A phenylalanine on a β-strand marks the centre of this site on an archaeal lipoate–protein ligase. A 69-residue minibinder surrounds its ring with two helices and part of the loop between them. Every structure described here, like every gain, loss or unchanged result, is computed rather than measured.

Target sequence: MRSQSVYKVPQGKLLKISVEYNKRNNVIKNIWITGDFFAYPEETIELIEKKLRNTVIDQEQLLEKIRSVITEYHIQFIGVDAEGLTKGILMCKL

Starting binder: PSVEEIMRRIEEVARYLPGFRYQRDPDEPELPEPPPPEEPPSPAERERLIALLDALLDELAEQREREAQ

Backbone model:
């Protein structure tokens, strides 16, 4: 199943997220993340997209995974945070 | 200022922050890139530029809302 959301994080910036996922178990096959935000270092979003493969679309699992990647790779964001990204992904299932 | 004018200002500021990449929607038209700065910012200038960029992104979100009405 492929789904897309265009989502504005409350009090935040525009996110546009596309998810290809297995509808039976809600596991991410592929994800594409864009929006009005910056990420450091340059390849950060590609890394997060890769690391989210095989993750269940679930608030706690997504948040834990994203925060873990941020900490491990010393990622910096301007205009979004882990909670915002998680919310944007969850909106793809609605 | 228009969405385009705010985005142009964002790109101008972002040129001073090497390594930060704007994740903008690829379906939107590209804006001309401003020339790169001659010298990198000091650490204090870098922090101020990050704060400015965050404020400009807030302005962009607000202006996108106004133009969508």
């Amino acid at each position: 199943m492929r789904s897309q959301s265009v989502y504005k994080v409350p009090q935040g910036k525009l996110l546009k997220i596309s998810v290809e996922y297995n509808k039976r178990n809600n596991v991410i096959k592929n994800i594409w993340i864009t929006g009005d935000f910056f990420a450091y270092p340059e390849e950060t979003i590609e890394l997060i997209e890769k690391k989210l493969r095989n993750t269940v679309i679930d608030q706690e699992q997504l948040l834990e995974k994203i925060r873990s990647v941020i900490t491990e790779y010393h990622i910096q964001f301007i205009g979004v945070d882990a909670e915002g990204l998680t919310k944007g992904i969850l909106m793809c299932k609605l | 200022p228009s969405v385009e004018e705010i985005m142009r200002r964002i790109e101008e500021v972002a040129r001073y922050l090497p390594g930060f990449r704007y994740q903008r929607d690829p379906d939107e038209p590209e804006l001309p890139e401003p020339p790169p700065p001659e010298e990198p910012p000091s650490p204090a200038e870098r922090e101020r530029l990050i704060a400015l960029l965050d404020a400009l992104l807030d302005e962009l979100a607000e202006q996108r809302e106004r133009e969508a009405q």

The phenylalanine, target F38, forms a hydrophobic patch with target I78. Beside it, the binder's loop pairs with the backbone of target G35, F37 and A39. Each variant is made from, and compared with, the reference: the best design so far.

## Y22W

Binder Y22, in the loop, lies against target F38 and D36 and hydrogen-bonds to the latter. With tryptophan here the modelled interaction gets stronger, and the variant becomes the reference. W22 retains only the F38 contact in this model, so its broader ring may simply cover the phenylalanine better.

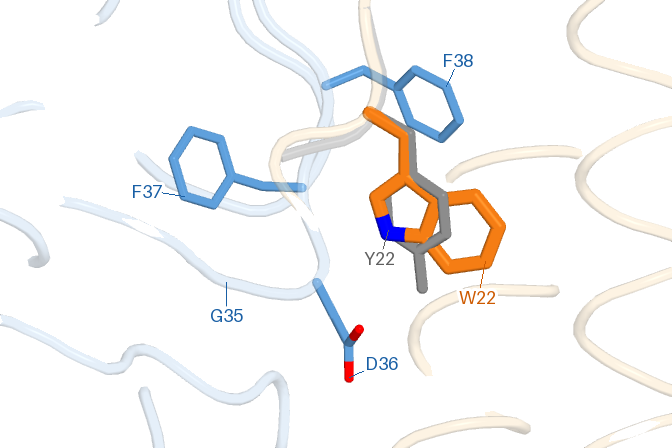
Y22W beside target D36 and F38, with the old side chain in gray, the new one in orange and target residues in blue. Here and below, any dashes link polar atoms that lie close in one sampled model; the text follows the consensus of the predictions, so the two can differ.

## L53F

Phenylalanine replaces binder L53, which rests on target F38 and I78 from the second helix. The predicted loss is large. No reliable binding arrangement emerges, perhaps because a rigid ring cannot fit the space that leucine fills.

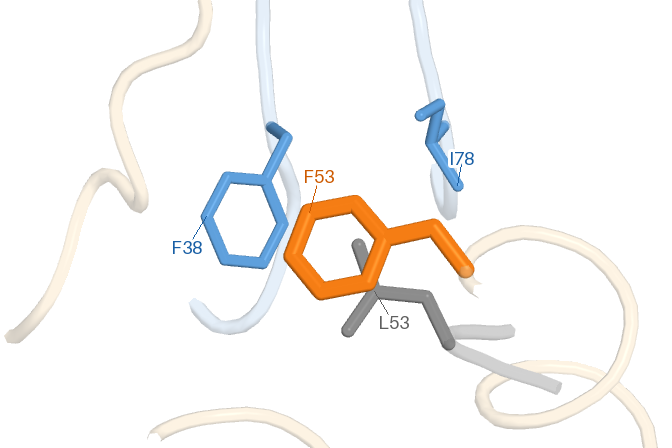
L53F with target F38 and I78.

## R24Y

Binder R24, a loop residue that only grazes target T34 and G35, becomes tyrosine. The modelled interaction weakens. Y24 makes a backbone hydrogen bond with target G35, and binder A61 gains contact with target K13, so the contacts do not explain the loss.

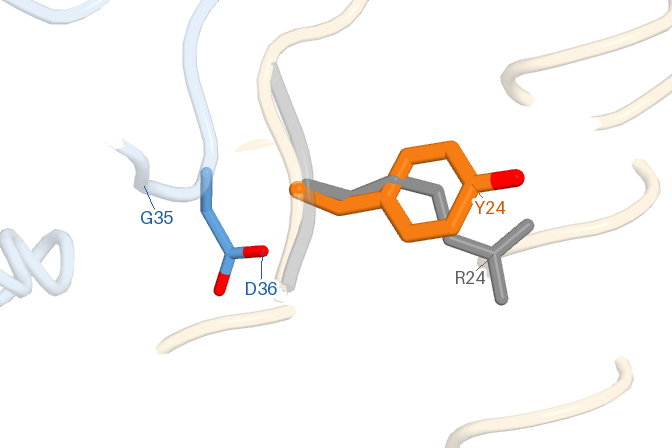
R24Y near target G35 and D36.

## D27E+E39I

Both replacements fall in the binder's loop, where D27 brushes target K16 and E39 has no lasting target contact. Together they bring a predicted gain, and both enter the reference. Neither new side chain touches the target steadily in this model, leaving the cause and each one's share unresolved.

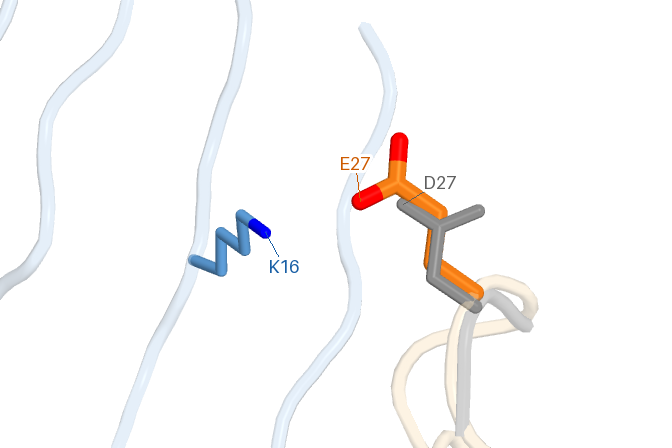
D27E with target K16.

## P18T+E27W

Binder P18 lightly touches target Y40, while binder E27 has no steady partner on the target. Replacing them with threonine and tryptophan weakens the modelled interaction. T18 still skims target Y40, W27 skims target K16, and binder F20 adds contact with target A39. Losing proline's rigidity or a negative charge near the lysine could be responsible.

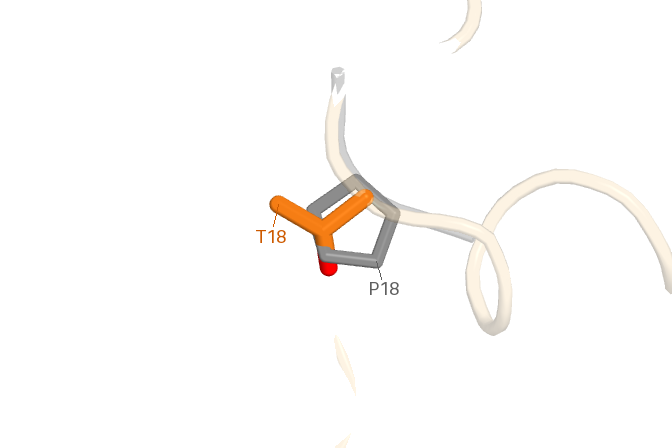
P18T, with no target residue close enough to draw.

## L17K+L60F

Two binder leucines change: L17, at the fringe of target I78, and L60, which rests against target D36. A large predicted loss follows, with no dependable placement of the binder. A charge near the hydrophobic patch or a bulky ring beside the aspartate might each interfere, but their effects cannot be separated.

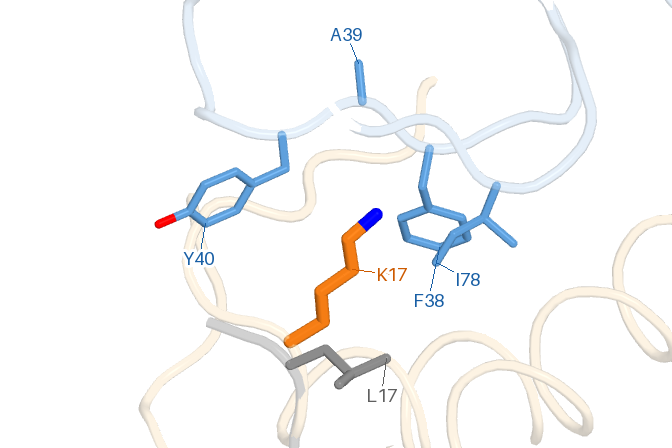
L17K laid onto the reference pose, near target F38, Y40 and I78.

## G19I

Isoleucine replaces binder G19, whose backbone hydrogen-bonds to that of target E42. The modelled interaction gets much weaker, and the binder's position becomes uncertain. Glycine permits backbone angles that β-branched residues resist, and the loop probably needs that freedom.

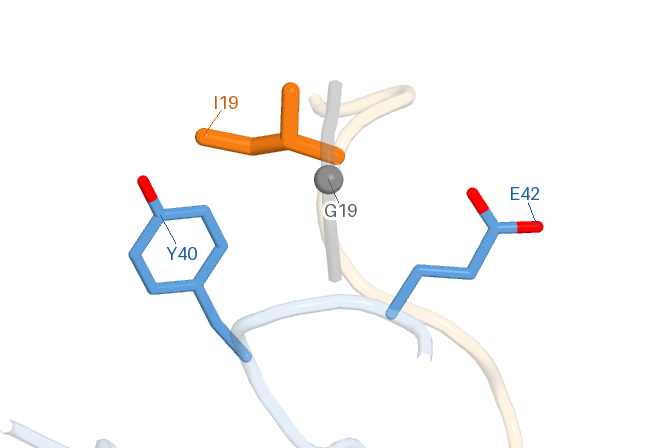
G19I beside target Y40 and E42.

## R24Q

In the current reference, binder R24 shares a backbone hydrogen bond with target G35. Glutamine in its place gives a predicted loss. Q24 only grazes target T34 and G35, although binder E28 no longer sits near the like charge of target D36. Since tyrosine makes the backbone bond and also fares worse, the missing positive charge is a more consistent explanation than the missing bond.

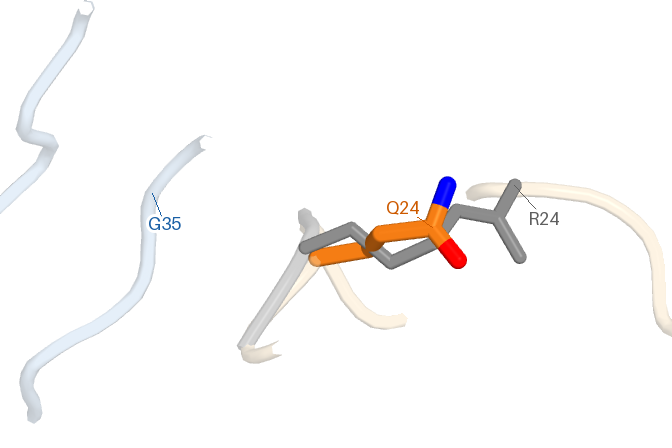
R24Q with target G35.

## R21H

Binder R21 pairs with the backbone of target A39, lies against target E42 while hydrogen-bonding to its backbone, and forms a salt bridge with target E46. Histidine here makes the modelled interaction weaker. The A39 pairing and E42 packing survive, but the E42 hydrogen bond and the salt bridge go, presumably because histidine is shorter and mostly neutral. New contacts from binder Q23 to target A39 and binder A61 to target K13 do not compensate.

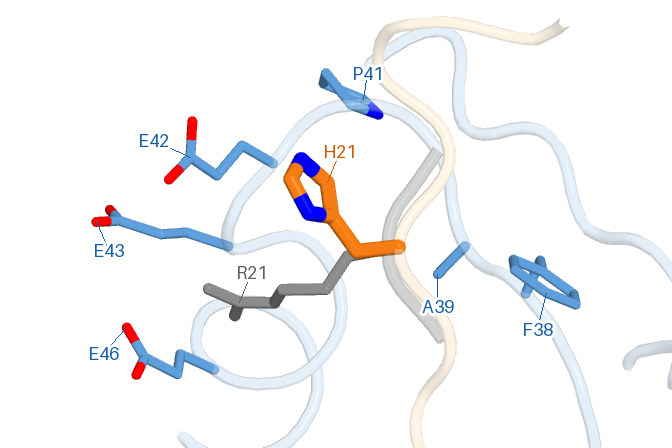
R21H among target A39, E42 and E46.

## R24P

Proline now replaces binder R24, the backbone partner of target G35. The result is a large predicted loss. That bond disappears, as do the hydrogen bond from binder R21 to target E42 and the contact of binder L57 with target F38. Around target D36, binder W22 gains packing and binder E28 moves away. Proline lacks an amide hydrogen and restricts the backbone, so it likely distorts the pairing as well as removing the charge.

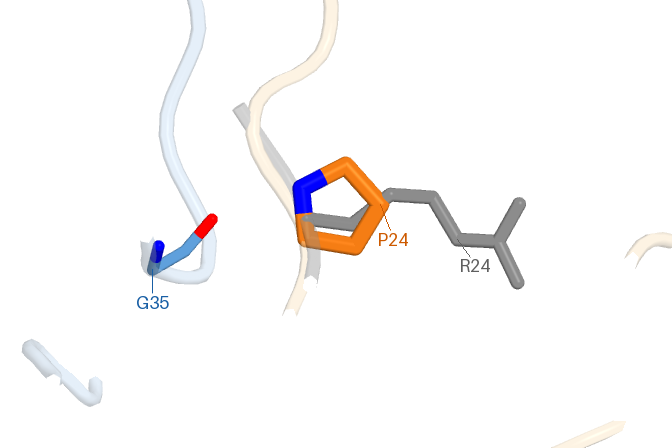
R24P beside target G35.

## A14M+Q23W

Binder A14, in the first helix, touches target F38; binder Q23 pairs with the backbone of target G35 and F37 and rests on F37 and I45. Enlarging both to methionine and tryptophan greatly weakens the modelled interaction. Their contacts persist, W23 also reaches target E46, and binder F20 meets target A39, but binder R21 loses its hydrogen bond to target E42. Either larger side chain might strain the fit.

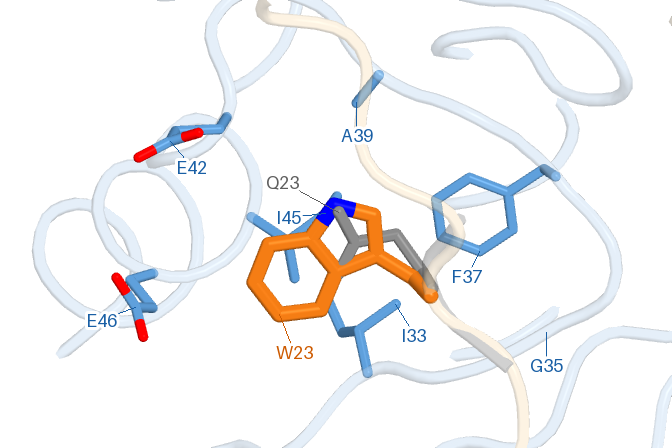
Q23W with target G35, F37, I45 and E46.

## L53A

Binder L53, spanning target F38 and I78, is shortened to alanine. This brings a predicted loss. A53 reaches only I78, which binder D54 also contacts in this model. The smaller side chain probably leaves a gap beside target F38.

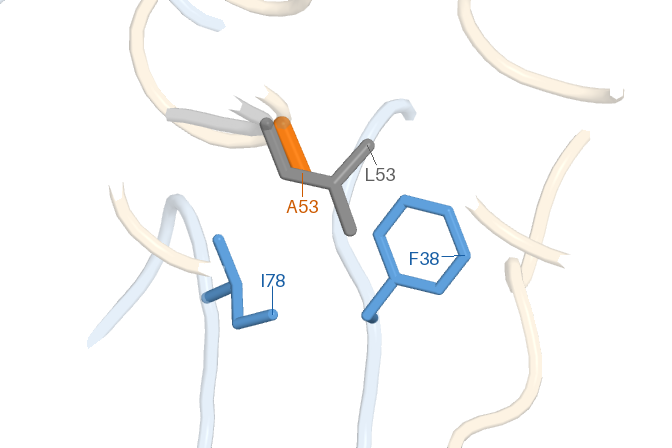
L53A with target F38 and I78.

## L53E

The same leucine over target F38 and I78 becomes glutamate. The modelled interaction is far weaker, and no convincing complex forms. Burying a carboxylate against hydrophobic side chains would cost it its hydration without offering a polar partner.

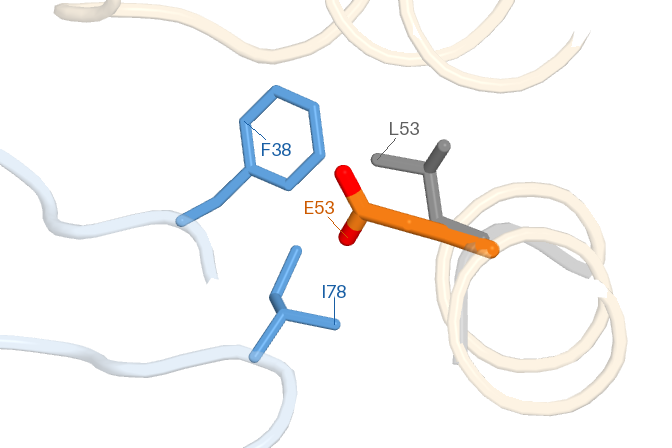
L53E laid onto the reference pose, beside target F38 and I78.

## M7R

Arginine replaces binder M7, a first-helix residue with no sustained target contact. There is a predicted gain, and the replacement is carried forward. R7 has no steady target contact either, so any benefit is probably indirect, perhaps through the binder's fold or overall charge.

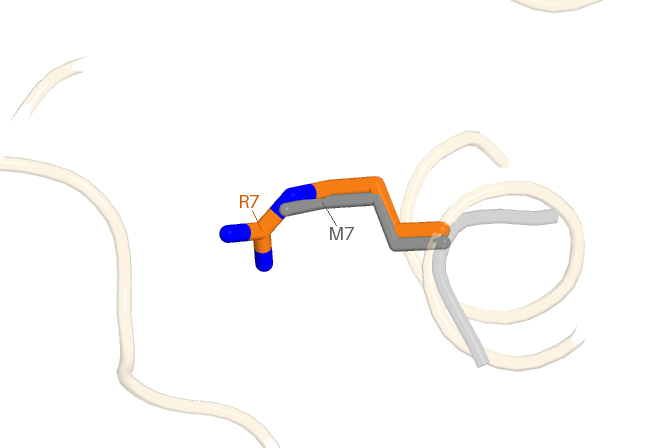
M7R, with no target residue near enough to show.

## R24F

Binder R24, which only skims target T34 and G35 in the new reference, becomes phenylalanine. The predicted loss is large, even though F24 makes the backbone hydrogen bond with target G35. Every replacement tried here removes a positive charge, which may help balance the binder's acidic loop, although no target contact demonstrates this.

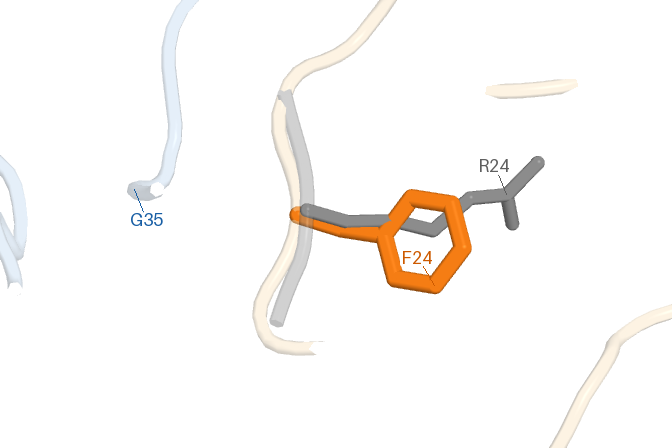
R24F next to target G35.

## L57F

From the second helix, binder L57 contacts target K13, D36, F38 and I78. Phenylalanine leaves the modelled interaction essentially unchanged, and the reference keeps leucine. F57 trades target I78 for F37, while binder W22 gains a hydrogen bond to the backbone of target G35. These shifts appear to cancel.

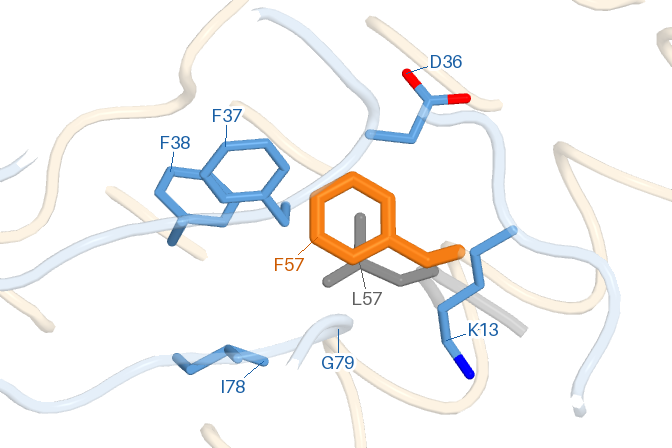
L57F among target K13, D36, F37, F38 and I78.

## G19N+L57R

This variant replaces binder G19, the backbone partner of target E42, and binder L57, which helps cover target F38 and I78. The modelled interaction weakens sharply, and the binder cannot be placed reliably. Reduced loop freedom, or a positive charge between the hydrophobic patch and target K13, could each contribute.

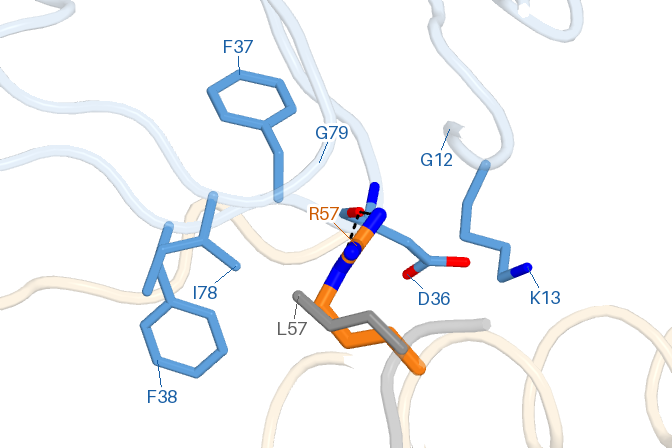
L57R with target K13, D36, F38 and I78.

## The final design

The best design overall carries M7R+Y22W+D27E+E39I, with a confidently modelled interface and a large predicted gain over the start. In its model, binder W22 hydrogen-bonds to target D36 and binder E27 forms a salt bridge with target K16. Neither bond appears when those replacements are first made, so both deserve caution.

Final binder: PSVEEIRRRIEEVARYLPGFRWQRDPEEPELPEPPPPEIPPSPAERERLIALLDALLDELAEQREREAQ

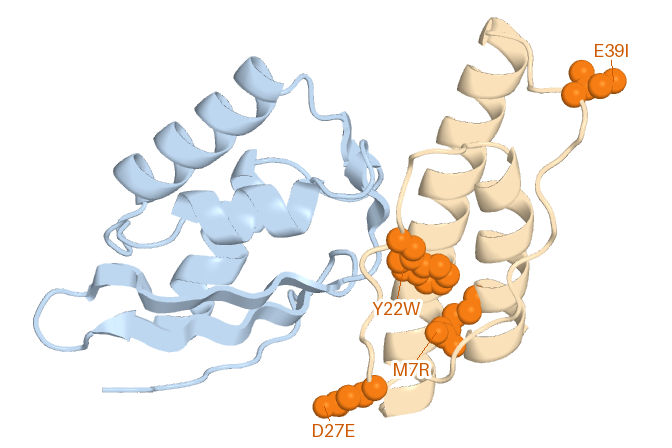
The final complex, with the target in pale blue, the binder in pale orange and side chains that differ from the start as orange spheres.

## What the target wants

The predictions favor a closely fitted hydrophobic cover over target F38 and I78, supplied by binder I10, A14, F20, W22, I50, L53 and L57. Tryptophan is preferred to tyrosine at 22. Position 53 favors leucine over smaller, aromatic or acidic alternatives, whereas 57 accepts leucine or phenylalanine.

They also favor a loop that pairs with the target backbone through binder 19, 21 and 23, with glycine at 19, arginine at 21 to reach target E46, and arginine at 24. Around the rim, acidic binder residues meet target K8, K13 and K16, and binder R64 meets target D36. The changes to avoid are those likely to bury charge in the hydrophobic patch, stiffen the paired loop or crowd it, since extra contacts alone do not ensure a predicted gain.